Interviewer: The target is a VOC family protein from Pseudomonadota, with this sequence: MIGYTCVGTNDLDRAVHFYSELFGLLGAQAFFKSDRGIGWGVSRDKPMFSVLKPFNGEQATAGNGTMVALSASSPEEVQALHAKAIALGGTDEGSPGPRGSGFYGAYFRDLDGNKLAAFCMVKV

The starting nanobody, numbered sequentially along its chain, is: QVQLQESGGGLVQAGGSLRLSCKASGIIFSNNVMTWYRQAPGKERELVALIGLQGSSFTVDSVKGRFTISRDNVQNTVYLEMNNLKPEDTAVYYCNARDVETEIHYWGQGTQVTVSS

Folding the sequences together gives this model.
């Protein structure tokens, strides 16, 4: 039901590097590129993630209480995504581990402070 | 029918080098994220290195700087270059392919790597 998500950036080139490297581990590719932003996905029939400079020209902010969760296929992929995000300069917001109800997840922020998760379902 | 065939394992002295290969057939190789795992006797299987479709890669800290993952989409092969091998690298190494569209995983049979001191 979600077609795409957007998060804001104050430095598009920096955000493009962060997300291209991170999403490359998921096999995602850029489907849209402009001077305002870029969008990635694994295919055109699946949800996409985009990063944009704000339309109103004001400084981007993280939006308190918002998060985008990236679906991974295994706990090892969750661990890889979290470690890669930190290596790219992201902020650790919760190390990989069980989160209850069969969720295995990790949390981090990008360089603009936008919160993300990587997660998969595991048998408890 | 999908097959992943690992090769290049064997016995090597500490400080030595090996190159593992995993040749794939029966899949659209360029649509698969490729991963090397290893499992030592009595241990859980662990991720070693992962490479995406366009070459973005990750290696675990215990082998960073010593192991390099690469892929050849013409030969449908993923490689693991292993340098400065240590006895703790002794394990069966497994190739995994994950299709980015279907999310189906395919596994090889594994190749033994034994590092003697």
């Amino acid at each position: 039901m979600i077609g795409y998500t957007c998060v804001g950036t104050n430095d598009l080139d920096r955000a493009v590097h962060f997300y291209s490297e991170l999403f490359g581990l998921l096999g995602a590719q850029a489907f849209f590129k402009s001077d305002r932003g870029i969008g990635w996905g694994v295919s055109r029939d699946k949800p996409m993630f985009s990063v944009l400079k704000p339309f109103n020209g004001e400084q981007a902010t993280a939006g308190n209480g918002t998060m985008v969760a990236l679906s991974a296929s295994s706990p090892e992929e969750v661990q890889a995504l979290h470690a890669k995000a930190i290596a790219l300069g992201g902020t650790d917001e919760g190390s990989p581990g069980p989160r209850g109800s069969g969720f295995y997840g990790a949390y981090f922020r990008d360089l603009d402070g936008n919160k993300l998760a990587a997660f998969c379902m595991v048998k408890v | 029918q999908v097959q992943l065939q690992e090769s290049g394992g064997g016995l090597v002295q500490a400080g030595g080098s090996l190159r593992l290969s995993c040749k794939a057939s029966g899949i659209i190789f360029s649509n698969n994220v490729m991963t090397w795992y290893r499992q030592a006797p009595g241990k859980e299987r662990e991720l070693v290195a992962l490479i995406g479709l366009q070459g973005s890669s990750f290696t675990v800290d215990s082998v960073k700087g010593r192991f390099t993952i690469s892929r050849d989409n013409v030969q449908n092969t993923v490689y693991l270059e292993m340098n400065n091998l240590k006895p703790e690298d002794t394990a069966v190494y497994y190739c995994n392919a994950r299709d980015v569209e279907t999310e189906i995983h395919y596994w090889g049979q594994g190749t033994q790597v034994t590092v003697s001191s």

Designer: All structures and binding changes here are computed predictions, not experimental observations.

Interviewer: What does Q54R/R98V do to the nanobody?

Designer: It is strongly disfavored by the calculation. In the parent, Q54 in CDR2 only grazes target Q29, whereas R98 in CDR3 forms a salt bridge with target E77 and hydrogen bonds to S73 and the L26 backbone. The variant has no reliable pose. Valine lacks arginine's reach, charge and donors, making R98V the likelier cause, though neither mutation is isolated.

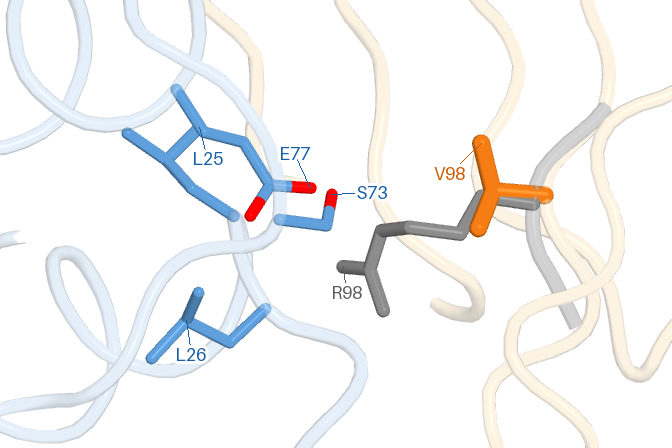
R98V is shown with the old side chain in gray, the new one in orange, and target L25, L26, S73 and E77 in blue. These views use one predicted model apiece and draw its polar contacts as dashes; only those that persist from model to model count as bonds in the text.

Interviewer: How about F58W/E101G?

Designer: That variant is predicted to bind more weakly. Tryptophan in CDR2 covers the same helical patch as phenylalanine, target L25, A80 and A83, and glycine in CDR3 keeps the backbone hydrogen bond to target K46. However, binder H105 loses its bond to target S73. Either extra bulk or a looser loop might shift the fit.

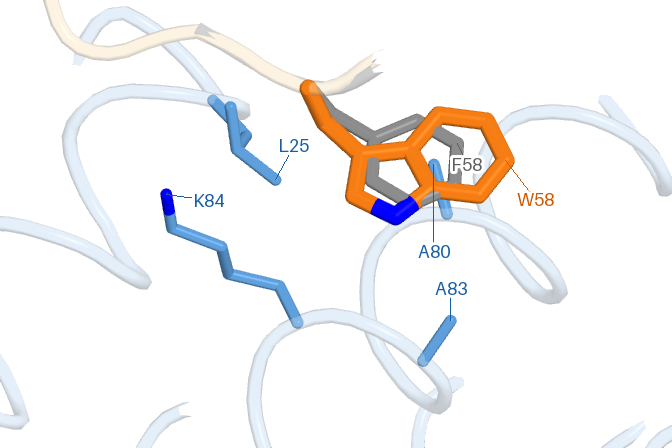
F58W is shown with target L25, A80, A83 and K84.

Interviewer: And L50I/G52A, both in CDR2?

Designer: The calculation strongly disfavors it. The parent's L50 rests against target L25, while G52 just brushes G24. Isoleucine branches closer to the backbone and alanine adds a methyl group, so either could disturb a close fit, but the variant's placement is too uncertain to tell.

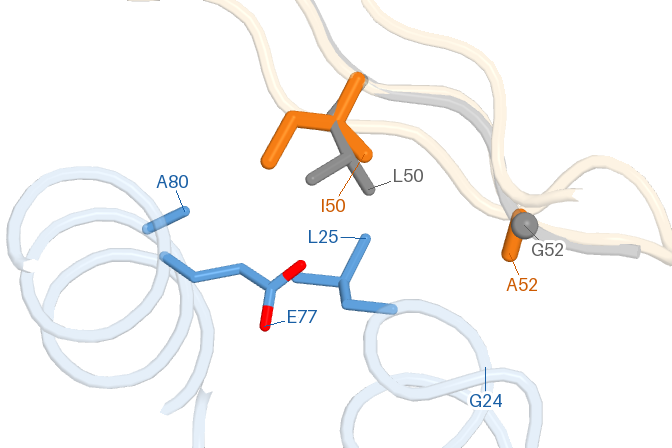
L50I/G52A appears beside target G24, L25, E77 and A80.

Interviewer: What happens with L50H/G52L?

Designer: Predicted binding is much weaker, again without a dependable pose. Histidine would put a polar ring beside target L25, and leucine would need room near target G24 that glycine does not. Mismatched polarity and crowding are both plausible.

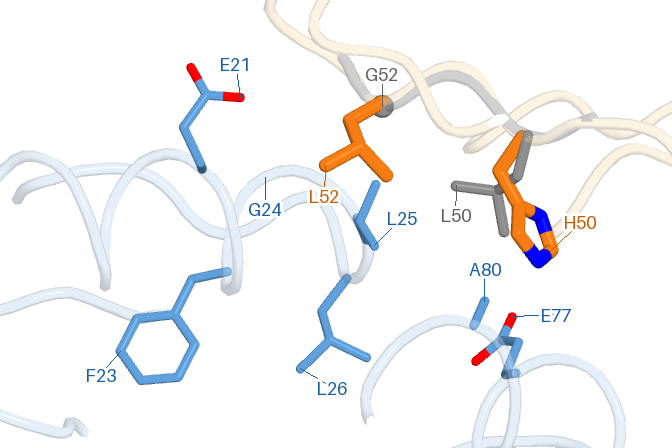
L50H/G52L is laid onto the parent's pose, with target residues including G24, L25, E77 and A80.

Interviewer: How does V33Y/F58M fare?

Designer: It is expected to bind far more weakly. V33 in CDR1 lightly touches target L25, L26 and G27, where tyrosine may be too large. Methionine stays hydrophobic but gives up the flat ring that F58 lays against the target helices. No trustworthy complex emerges to distinguish these explanations.

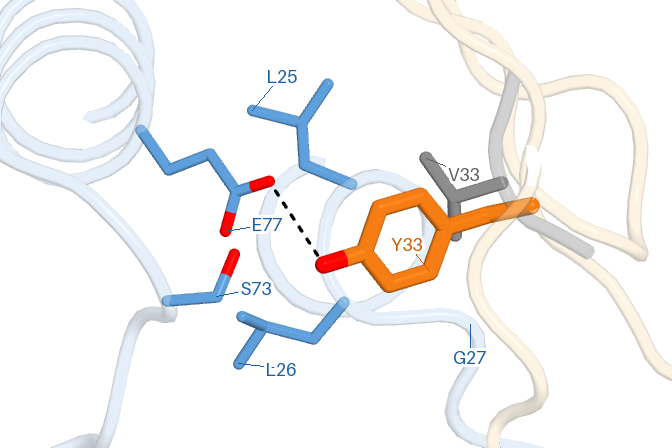
V33Y is shown with target L25, L26, G27, S73 and E77.

Interviewer: What about S57G/F58N?

Designer: This pair is heavily disfavored by the calculation, and its binding geometry is unresolved. The parent's S57 bonds to target K84 through its backbone, which glycine could also do, though with more flexibility. Asparagine seems a poor substitute for phenylalanine against nonpolar target L25, A80 and A83.

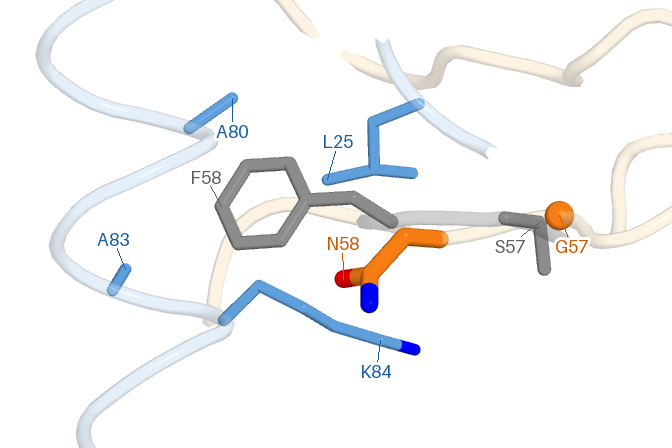
S57G/F58N is laid onto the parent's pose beside target L25, A80, A83 and K84.

Interviewer: And V33W/E101H?

Designer: Much weaker binding is predicted, with no convincing pose. Histidine could in principle keep the backbone bond from E101 to target K46. Tryptophan, like tyrosine, may crowd target L25 through G27, but the pairing leaves that an inference.

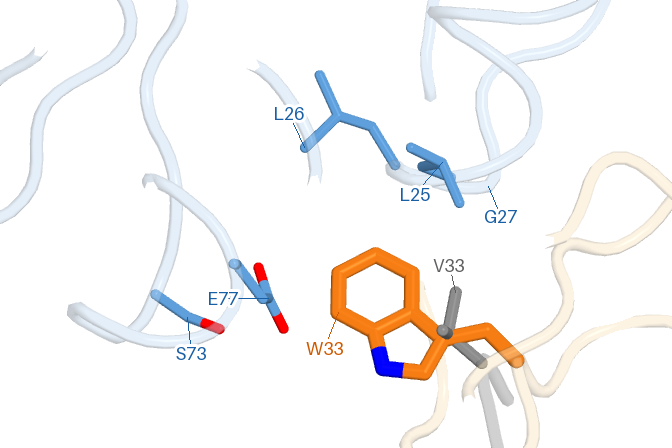
V33W appears with target L25, L26, G27, S73 and E77.

Interviewer: What does F58L do alone?

Designer: It is disfavored by the calculation. Leucine still meets target L25, A80 and A83, and also touches K84. Yet CDR3 loses hydrogen bonds from R98 to the target's L26 backbone, from E101 to target K46, and from H105 to target S73. Phenylalanine's shape may therefore help seat the whole nanobody.

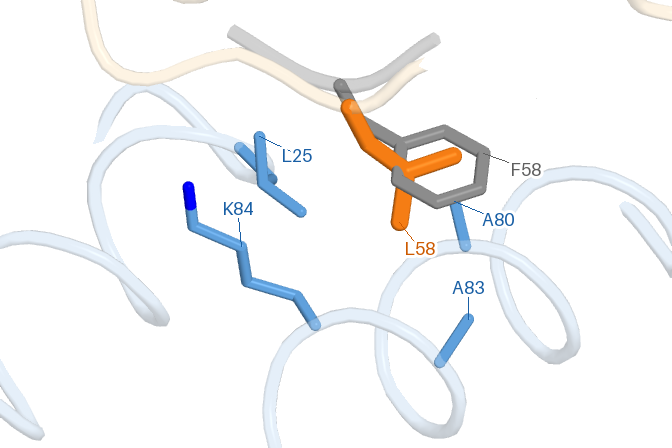
F58L is shown beside target L25, A80, A83 and K84.

Interviewer: How about S56E, in CDR2?

Designer: It is predicted to bind more tightly and becomes the parent. Serine hydrogen bonds to the side chain and backbone of target E21 and lies against G24. Glutamate keeps only the G24 contact and brings negative charge near an acidic residue, so the contacts do not explain the gain.

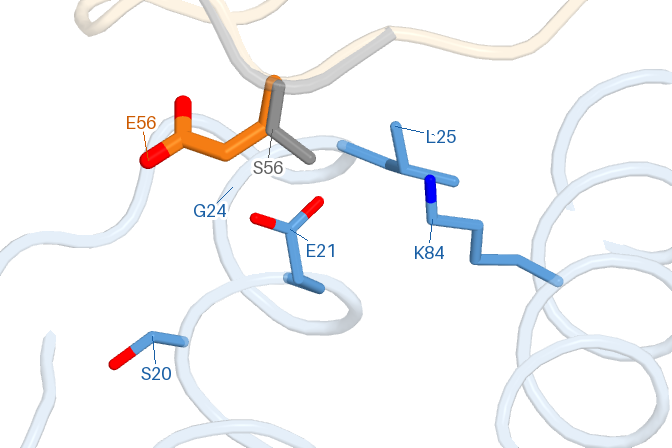
S56E is shown with target S20, E21, G24, L25 and K84.

Interviewer: On that parent, what does G52V/V100I do?

Designer: The calculation strongly disfavors it and cannot place it reliably. Valine at 52 adds bulk near target G24, while isoleucine enlarges a CDR3 residue already touching target G27. Every replacement of G52 so far fits a need for glycine's small size or backbone freedom, but each comes with another mutation.

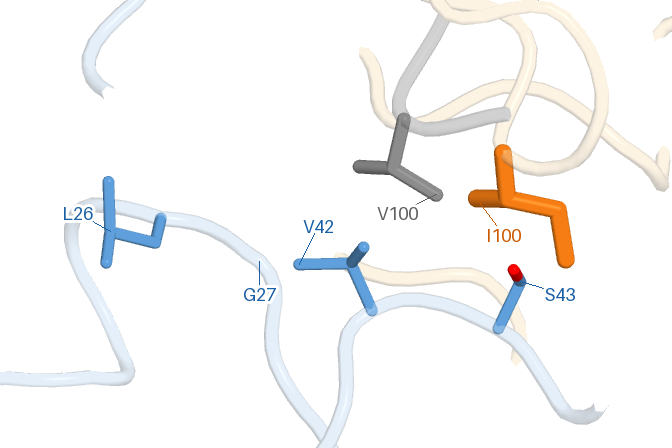
V100I appears beside target L26, G27, V42 and S43.

Interviewer: And L50N/V100H?

Designer: That variant is modelled as binding far more weakly, without a credible pose. The parent's L50 and V100 present nonpolar surfaces to target L25 and G27, respectively. Polar replacements might have to shed water there without finding hydrogen-bond partners.

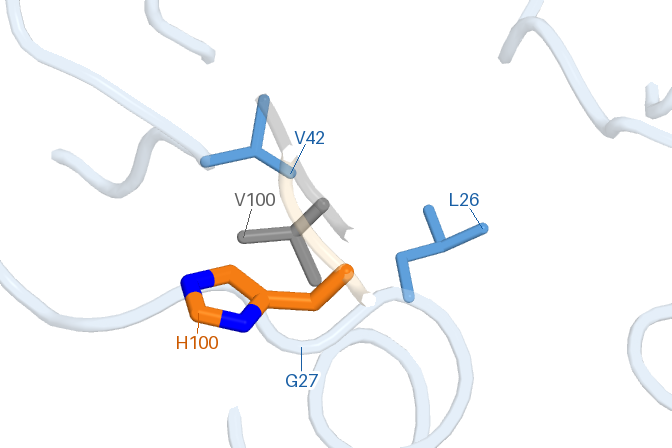
V100H is shown with target L26, G27 and V42.

Interviewer: What comes of V33L/S57A?

Designer: It is sharply disfavored by the calculation, which leaves its contacts uncertain. Alanine should still allow the backbone bond to target K84, so leucine's extra length near target L25 through G27 is a reasonable suspect. An effect of alanine on CDR2's shape remains possible.

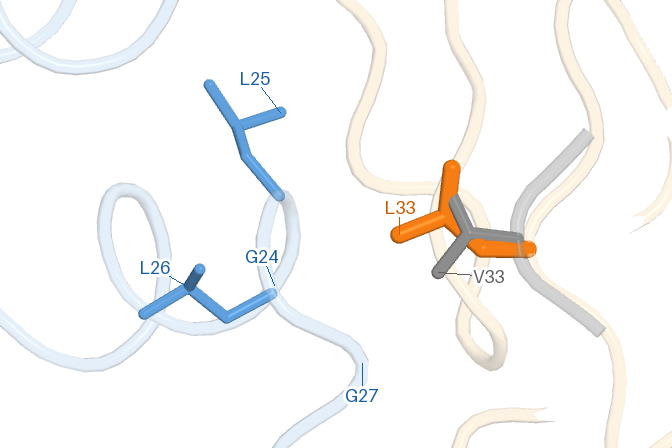
V33L appears with target G24, L25, L26 and G27.

Interviewer: How does E56V/E103Y fare?

Designer: The calculation favors it, and both mutations carry forward. Valine at 56 touches target E21 and L25 as well as G24. In CDR3, E103 has no lasting target contact, whereas tyrosine lies along target S71, A72 and S73 and hydrogen bonds to the S71 backbone. Binder R98 also gains packing against S73, while E101 loses its bond to target K46. Broader packing at either mutated site could account for the gain.

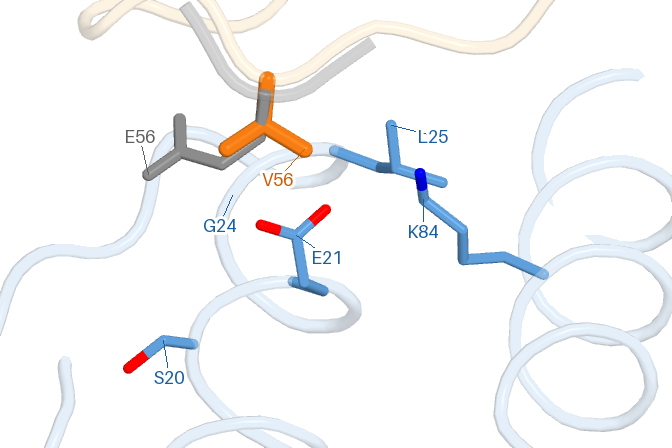
E56V is shown beside target S20, E21, G24, L25 and K84.

Interviewer: What about Y103K?

Designer: Lysine is predicted to bind more weakly. It keeps the bond to the target's S71 backbone and adds one to that side chain, while binder H105 gains one to the target's S73 backbone. But packing against S71 and A72 disappears, leaving only S73. The ring's coverage seems worth more than the added hydrogen bonds.

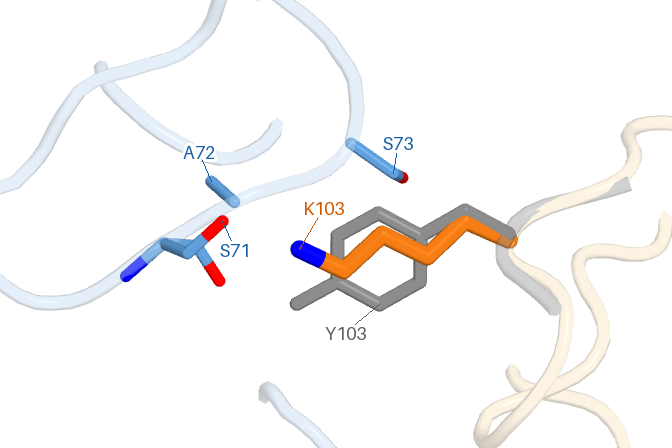
Y103K is shown with target S71, A72 and S73.

Interviewer: And V56S/S57F?

Designer: Tighter binding is predicted, making this the parent. The restored serine touches target E21 and G24, without valine's L25 contact or its own original hydrogen bonds. F57 keeps the backbone bond to target K84, and binder Q54 gains a hydrogen bond to target Q29. The new ring shows no packing against the target, so the benefit may be indirect, perhaps through CDR2's shape, and cannot be assigned to either mutation.

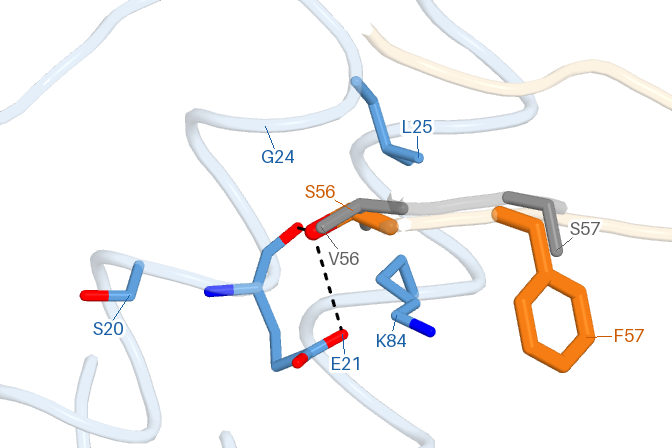
V56S/S57F appears with target S20, E21, G24, L25 and K84.

Interviewer: What does Y103W do?

Designer: It is disfavored by the calculation. Tryptophan still covers target S71, A72 and S73 but loses the bond to the S71 backbone. The parent's contact from V100 to target V42 and bond from E101 to target S43 also go, as does a potentially repulsive approach of E101 to target D45. Together with Y103K, this suggests the site rewards a ring and a well-placed donor together.

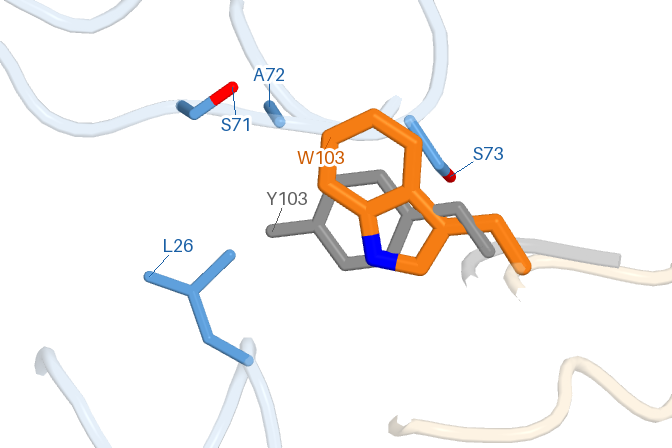
Y103W is shown beside target L26, S71, A72 and S73.

Interviewer: How about L50E/F57L?

Designer: It is expected to bind much more weakly and has no well-defined pose. Glutamate would replace a hydrophobic contact to target L25 with a negative charge near target E77. Leucine at 57 could keep the backbone bond to target K84, though losing the ring may also matter.

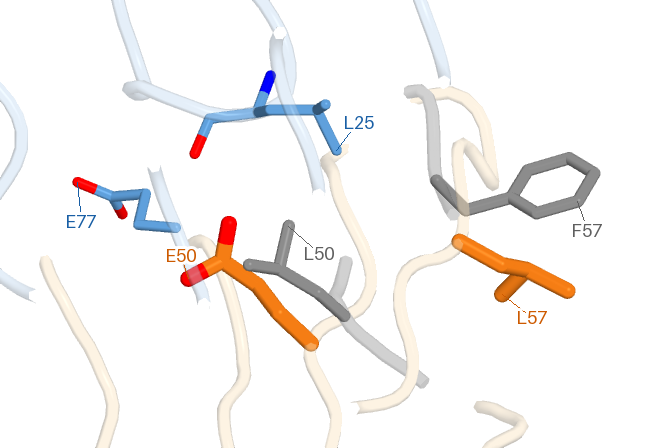
L50E/F57L appears with target L25 and E77.

Interviewer: Which design is best overall?

Designer: It is the one carrying S57F/E103Y, with position 56 back at serine, and it is predicted to bind far more tightly than the start, in a confidently modelled complex. Its sequence is: QVQLQESGGGLVQAGGSLRLSCKASGIIFSNNVMTWYRQAPGKERELVALIGLQGSFFTVDSVKGRFTISRDNVQNTVYLEMNNLKPEDTAVYYCNARDVETYIHYWGQGTQVTVSS

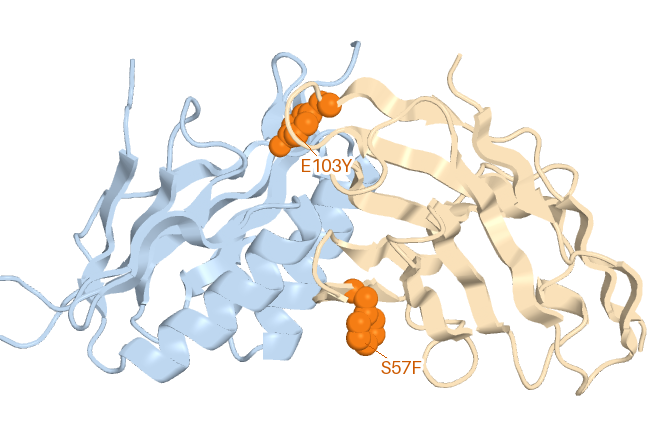
The final complex shows the target in pale blue and the binder in pale orange, with the S57F and E103Y side chains as orange spheres.

Interviewer: What does this target want from a binder?

Designer: The predictions favor hydrophobic packing against its helices, with binder L50 on target L25 and F58 across L25, A80 and A83, while framework Y37 and L47 rest against target E76. In CDR3, they favor tyrosine at 103, which both covers target S71 through S73 and bonds to the backbone. The favored designs also keep R98 opposite target E77, V100 against target G27, and H105 by target S73.

Binder position 56 accepts varied chemistry, and 57 bonds through its backbone, with serine and phenylalanine the best predicted pairing. The calculation argues against leucine at 58 and lysine or tryptophan at 103. More tentatively, since the evidence comes from paired mutations, it disfavors enlarging V33 or G52, replacing L50 or V100, and removing the arginine at 98.